Q: The target is a hydrogenase maturation protease from Bacteroidota, or possibly one domain of it.

Target sequence: MKKEGKYKTIVFGIGNTGRQDDGLGWLFLDFLKTQNPHMDLEYRYQLQIEDAELILNYETVIFIDATKEDTGDGFYFKTCKPSEAYSFSTHALKPETILHLTNTLYYYNPKAFILGIQGYQWELEIGISKKAKININKAKDYFKKNVIVDCILTN

Starting minibinder: MSRKQRKKQELFLLYKEVKKRIIEVAEALGGEEDPEVKKILERSLNSLKKIFFALLEKIENSN

Co-folded model of the target and the binder:
Amino acid sequence: MKKEGKYKTIVFGIGNTGRQDDGLGWLFLDFLKTQNPHMDLEYRYQLQIEDAELILNYETVIFIDATKEDTGDGFYFKTCKPSEAYSFSTHALKPETILHLTNTLYYYNPKAFILGIQGYQWELEIGISKKAKININKAKDYFKKNVIVDCILTN
Amino acid sequence: MSRKQRKKQELFLLYKEVKKRIIEVAEALGGEEDPEVKKILERSLNSLKKIFFALLEKIENSN
């Protein structure tokens, strides 16, 4: 049974705006709200077990989070697949773990992607670093041109 | 350990984590006074209950 979601795509923005660049996922969702992306948007401090049930209602799932990894371009956008790789910390579930739970419990595998935006500063402070600002702007441009357009044309 | 035993262990670990999460959310709901936050917690709890019963069904069928 479909819930209140109107769209085939859900986007999770993950992080904490009170920790500088850890807020990149939420800031990205704030941007998406202004774009009428034909996507349902969900803010999270962390992914939770119940998210594995929520995504049953969607054909496509996108996870947006800050990354400490050196990305080269300031961000990456890649396919996300279910994985048993275990950190079953109930407070730090990875996107791959959520997909694994959905597959295990319901035999369902939506299309899934991770947008990782490289961050640099993580102190308990509001405001992202200058370099993170450049990176999120690059990611916004990419997403708008490639992901939002594709979602509109194929839905 | 056999594939069946590993799957059963995985299901049991998931059972424990889901039960722990349900308790956490139920406790948070009991102490919350903000109607909007309560609504979010109630939604979370309902989803967790669905997951819990789906998981119990899988454990029962794994015998």

A: All the structures and binding outcomes here are predicted, not measured.

Q: Does Leu55Ile, in the binder's second helix, impair binding?

A: No, predicted binding is left intact. Both isomers rest against the target's Leu105, so they probably serve equally well. The starting design remains the current lead.

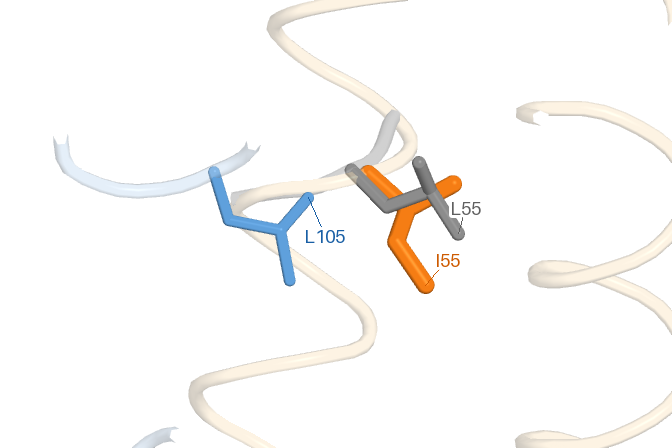
Leu55Ile beside target Leu105, with the old side chain gray, the new one orange and the target blue. Throughout, dashed lines are the polar contacts of just the one model drawn; some don't hold up in repeat predictions, and the text doesn't count them.

Q: Is Leu48Val, in the same helix, a favourable change?

A: Yes, it is predicted to be favourable, and it joins the current lead. Leucine lies against the target's Ile49 and Glu50, whereas the smaller valine only grazes Glu50. That reduced contact does not explain the gain.

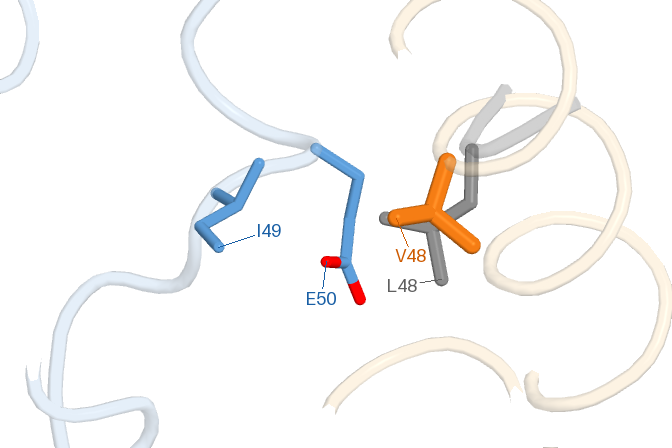
Leu48Val with target Ile49 and Glu50.

Q: Good or bad for binding: Glu17His, in the first helix?

A: Bad, by prediction, so it is dropped. Histidine keeps glutamate's contact with target Phe88 and adds Ile49, but its rigid, polar ring may fit poorly between these hydrophobic groups.

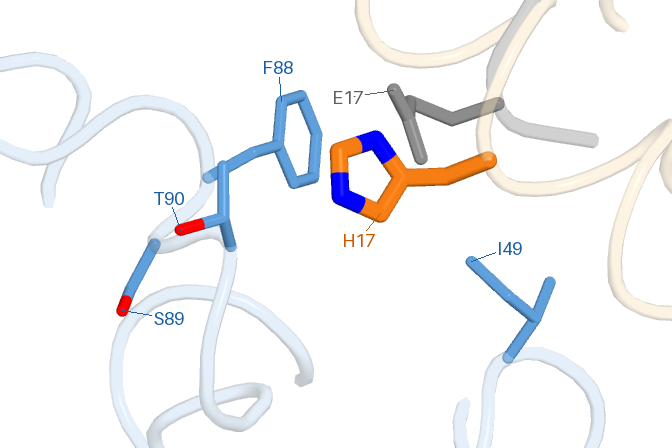
Glu17His near target Ile49 and Phe88.

Q: How does predicted affinity change with Glu17Ile?

A: It falls, and Glu17 stays. Isoleucine meets target Ile49 instead of Phe88, and binder Leu14 loses Phe88 too. Branching close to the backbone may disturb the packing around that ring.

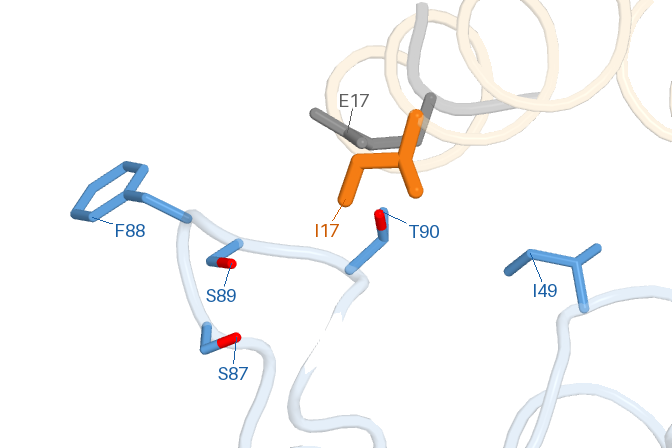
Glu17Ile with target Ile49 and Ser87 through Thr90.

Q: Characterise the effect of Ser47Leu, in the second helix.

A: Very favourable: modelled binding improves greatly, making this the current lead. Serine hydrogen-bonds to target Glu53, while leucine spreads across Glu50, Glu53 and Leu54 on a target helix. Binder Arg43 gains a salt bridge to target Glu42, though it nears the like-charged Arg44. Binder Ile51 reaches target Ala52, and binder Lys50 loses its salt bridge to Glu53. The benefit may come from a larger side chain, this wider resettling, or both.

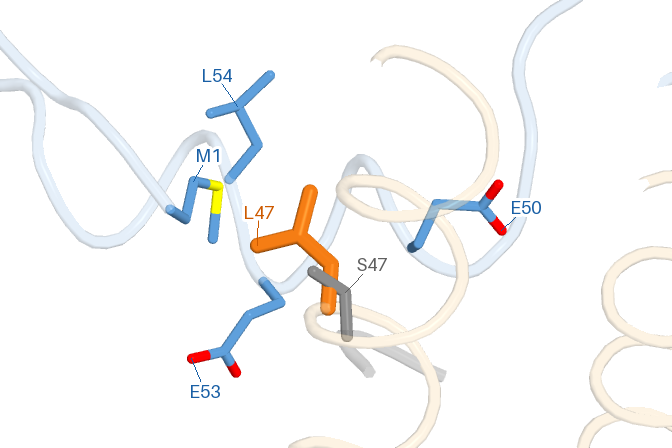
Ser47Leu with target Glu50, Glu53 and Leu54.

Q: Does Glu17Met weaken binding?

A: No, computed binding is about the same, and the current lead stands. Methionine keeps target Phe88 and adds Ile49, as histidine does. Its flexibility may be what spares it a penalty.

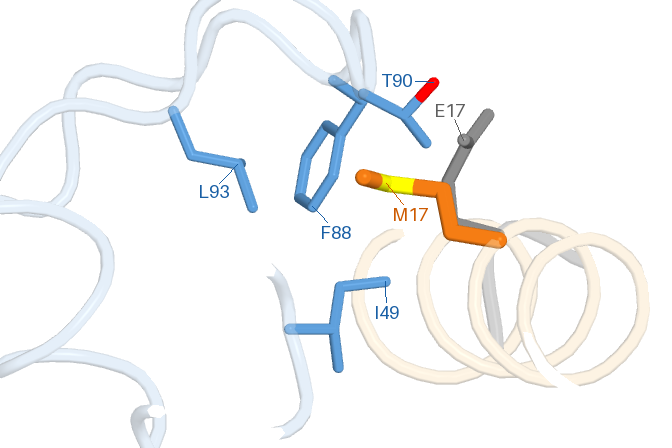
Glu17Met among target Ile49, Phe88, Thr90 and Leu93.

Q: Is combining Leu14Met, Glu24Arg, Leu47Ser and Leu55Phe favourable?

A: No, it is predicted to be highly unfavourable, with no reliable placement of the binder, and is discarded. In the current lead, Leu14 touches target Phe88 and Leu101, Leu55 touches target Leu105, and Glu24 has no lasting partner. Undoing the helpful Ser47Leu plausibly contributes, but no single mutation can be blamed.

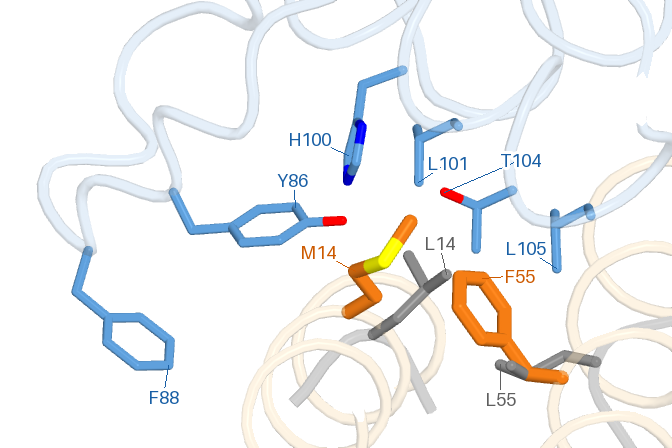
Leu14Met and Leu55Phe with target Tyr86, Phe88, Leu101 and Leu105.

Q: Is Ala54Val, in the second helix, good or bad?

A: Neither, in the prediction, so alanine stays. Valine keeps target Tyr106 and adds Leu105, but binder Ile51 leaves target Ala52 and binder Lys58 loses its hydrogen bond to the backbone of target Thr104. These shifts may cancel out.

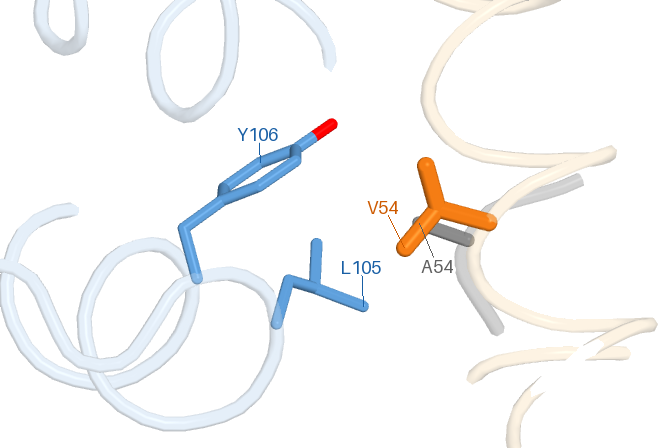
Ala54Val beside target Leu105 and Tyr106.

Q: Describe the change in affinity from Arg21Gly, in the first helix.

A: Predicted affinity falls sharply, and no dependable bound arrangement emerges. Arginine, which is retained, leans on target Gln48 and forms a salt bridge with Glu50. Glycine can do neither and may also loosen the helix.

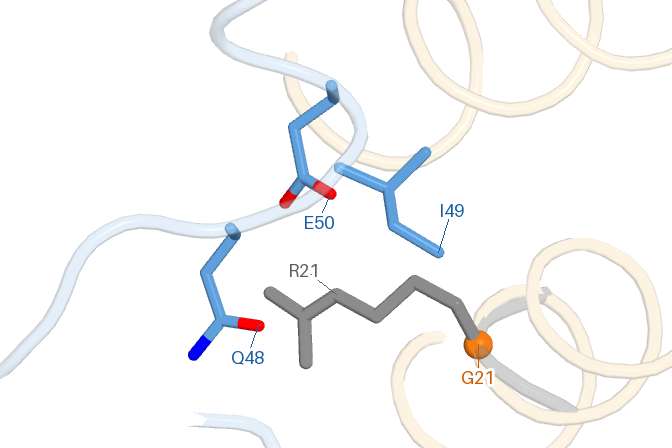
Arg21Gly overlaid on the earlier design's pose, with target Gln48, Ile49 and Glu50.

Q: What is the joint effect of Glu17Met, Glu42Lys, Val48Leu and Leu55Val?

A: Neutral: modelled binding is essentially unaltered, and none is adopted. Met17 touches target Ile49 and Phe88, Leu48 meets target Glu50 more fully, and Val55 keeps target Leu105. Binder position 42 has no steady partner either way. Binder Arg21 gains a hydrogen bond to target Gln48, perhaps offsetting binder Ile51's loss of Ala52 and Leu105.

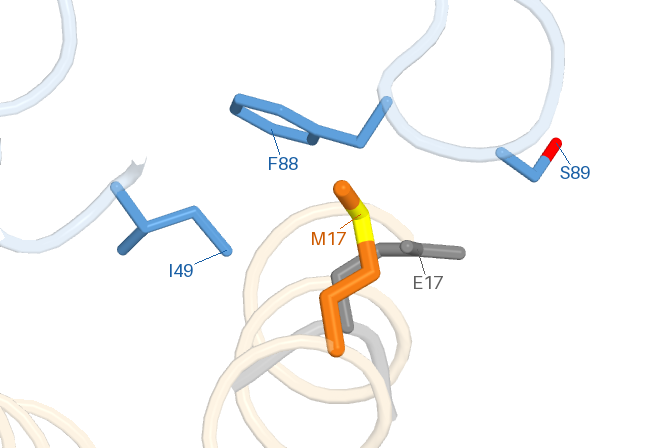
Glu17Met with target Ile49, Phe88 and Ser89.

Q: Does Leu47Asn impair binding?

A: No, predicted binding holds, though the current lead keeps leucine. Asparagine retains target Glu53 but gives up Glu50 and Leu54. Leucine's broad hydrophobic contact is therefore unlikely to be the whole reason it beats serine.

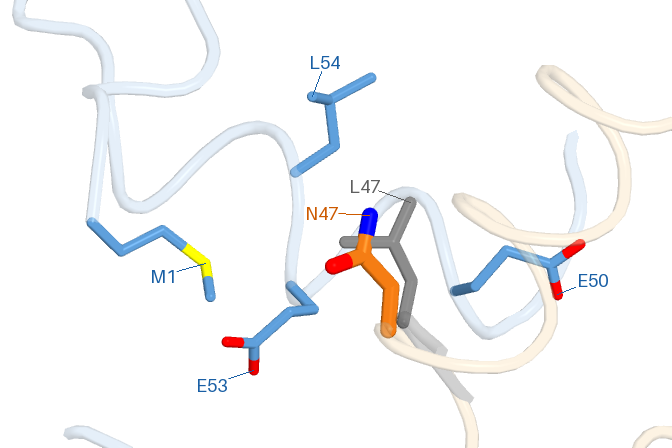
Leu47Asn with target Glu50, Glu53 and Leu54.

Q: Would Leu13Met, in the first helix, be favourable?

A: It is computed to be neutral and is not taken up. Either hydrophobic side chain sits against Phe88 in a target loop, apparently to similar effect.

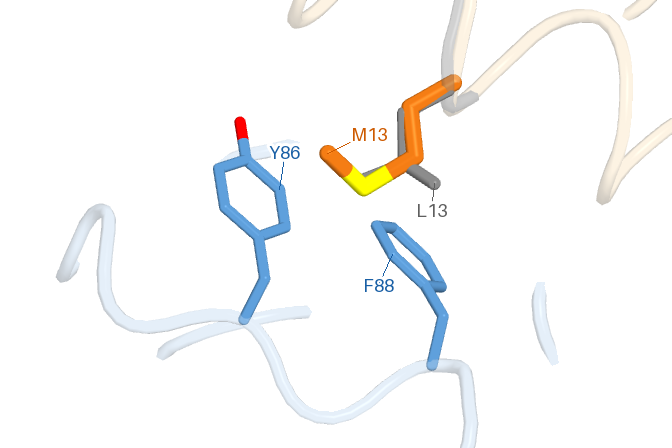
Leu13Met near target Tyr86 and Phe88.

Q: Good or bad: Arg21Lys?

A: Bad for predicted binding, so arginine stays. Lysine preserves the salt bridge to target Glu50 but loses Gln48. Binder Ser44 and Ile51 also lose packing against target Glu50 and Ala52 respectively, although binder Arg43 gains a salt bridge to target Glu4. Charge alone seems insufficient, and arginine's longer reach and flat tip may matter.

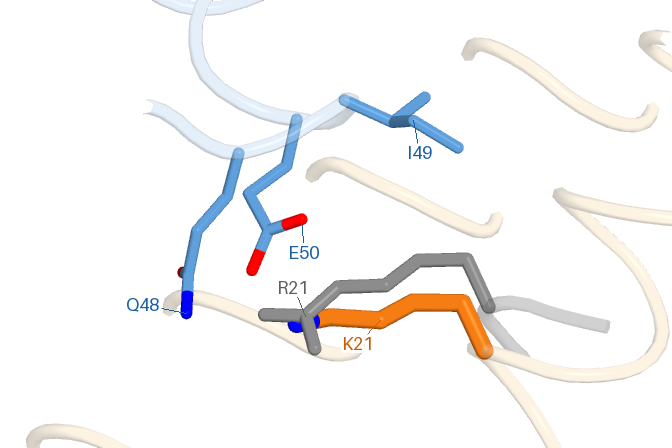
Arg21Lys with target Gln48, Ile49 and Glu50.

Q: What happens to affinity with Ile51Met, in the second helix?

A: Predicted affinity holds steady, and the current lead is unchanged. Methionine keeps target Ile49, Glu50 and Glu53 but loses Ala52 and Leu105. Binder Arg21 now nestles against Ile49 and Glu50, which may compensate.

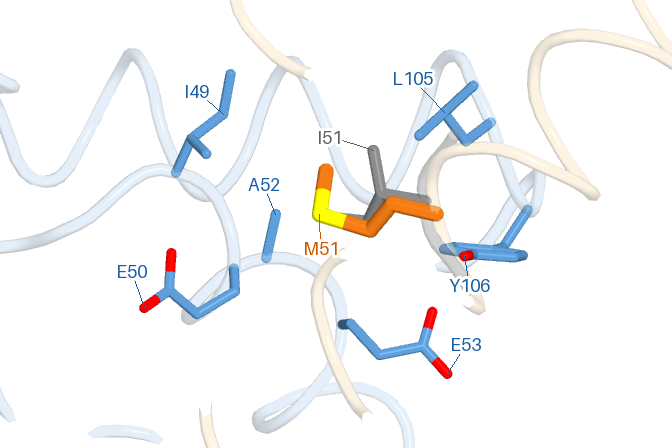
Ile51Met among target Ile49, Glu50, Ala52, Glu53 and Leu105.

Q: Characterise Leu13Met, Glu17Met, Val18Ile and Ile51Leu together.

A: Favourable: computed binding improves, and this variant becomes the current lead. Position 13 moves from target Phe88 to Tyr86, as does binder Leu14. Met17 holds Phe88 and adds target Ile49, which position 18 still touches. Leu51 keeps isoleucine's partners except target Glu50, while binder Arg21 gains packing against Ile49 and Glu50. The hydrophobic face may fit better as a whole. Both methionine mutations are neutral alone and the others are not isolated, so the credit belongs to the set.

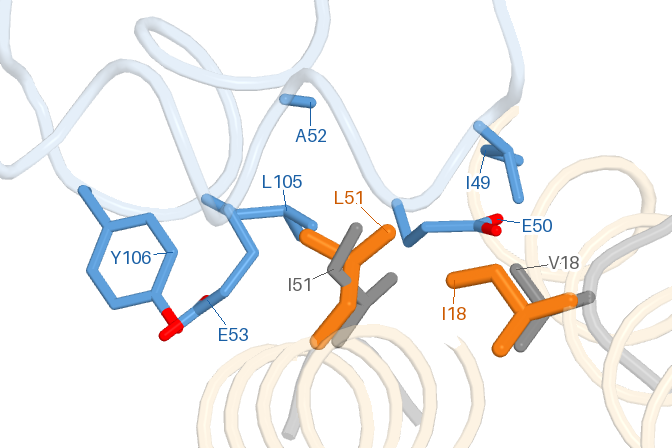
Ile51Leu and Val18Ile with target Ile49, Glu50, Ala52, Glu53 and Leu105.

Q: Does combining Glu10Leu, Val48Lys, Ala54Val and Lys58Thr impair binding?

A: Yes, predicted binding is severely impaired, with no convincing complex, and the variant is set aside. Leucine cannot make Glu10's hydrogen bonds to target Tyr86 and His100. Threonine may be too short to replace Lys58 against target Thr104 and Leu105, and lysine may crowd Val48's place beside target Glu50. Ala54Val, next to target Tyr106, is neutral alone in an earlier design, but the cause cannot be singled out.

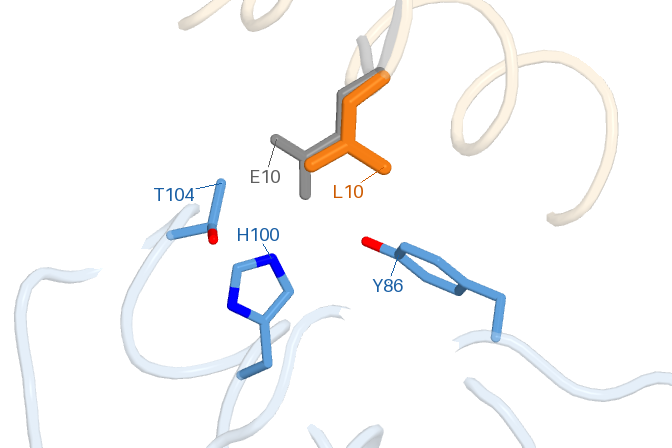
Glu10Leu overlaid on the earlier design's pose, with target Tyr86, His100 and Thr104.

Q: Is Arg21Phe a favourable change?

A: No, it is predicted to be strongly unfavourable, leaving the binder's placement uncertain, so arginine remains. Arginine contacts target Gln48 and Ile49 and pairs with the charge of Glu50. Phenylalanine offers bulk without charge, probably a poor match for that acidic neighbour.

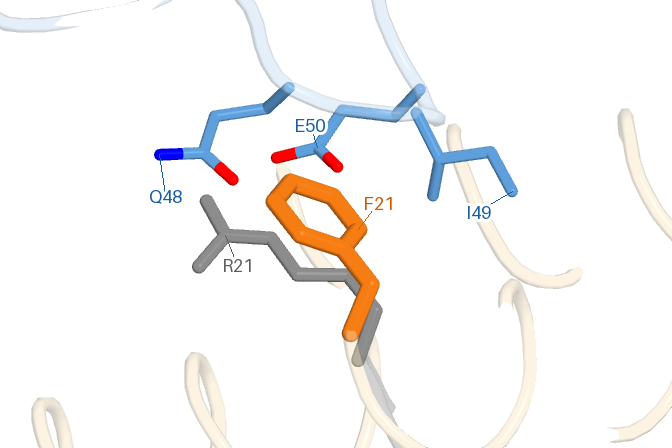
Arg21Phe overlaid on the earlier design's pose, with target Gln48, Ile49 and Glu50.

Q: Good or bad for binding: Lys50Asn, in the second helix?

A: Neither, as modelled, and lysine stays. Both residues rest on target Glu53. Lysine makes no salt bridge there in the current lead, which may be why its charge is dispensable.

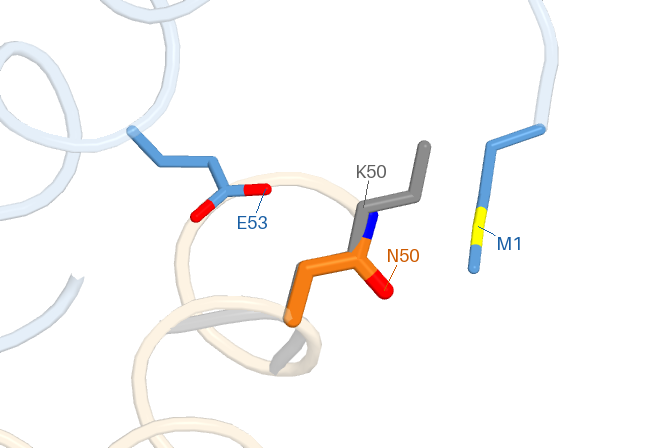
Lys50Asn with target Met1 and Glu53.

Q: Which design is best overall?

A: The one carrying Leu13Met, Glu17Met, Val18Ile, Ser47Leu, Leu48Val and Ile51Leu. It is predicted to bind far better than the start, with a confidently modelled interface.

Its sequence: MSRKQRKKQELFMLYKMIKKRIIEVAEALGGEEDPEVKKILERSLNLVKKLFFALLEKIENSN

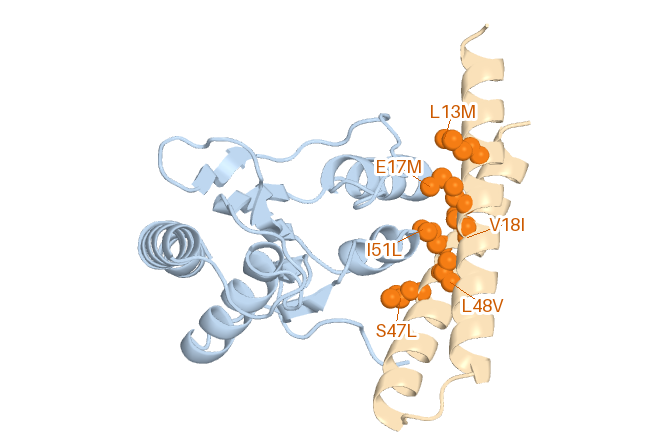
The final complex, with the target pale blue, the binder pale orange and the mutated side chains as orange spheres.

Q: What does this target want from a binder?

A: The predictions favour arginine at binder position 21, facing target Gln48 and Glu50. Lysine is worse there, and glycine or phenylalanine far worse. They also favour a hydrophobic face, with binder Met13, Leu14, Met17 and Ile18 covering target Ile49, Tyr86, Phe88 and Leu101, and binder Leu51, Ala54 and Leu55 extending it to target Leu105 and Tyr106.

Beside target Glu50 and Glu53, they prefer leucine or asparagine to serine at binder position 47. Valine beats leucine at 48 as a single mutation, though a later combination tolerates leucine. Histidine and isoleucine at 17 are best avoided, while 50, 51, 54 and 55 accept modest changes. The hydrogen bonds from binder Glu10 and Lys58 look worth preserving, although neither residue is changed on its own.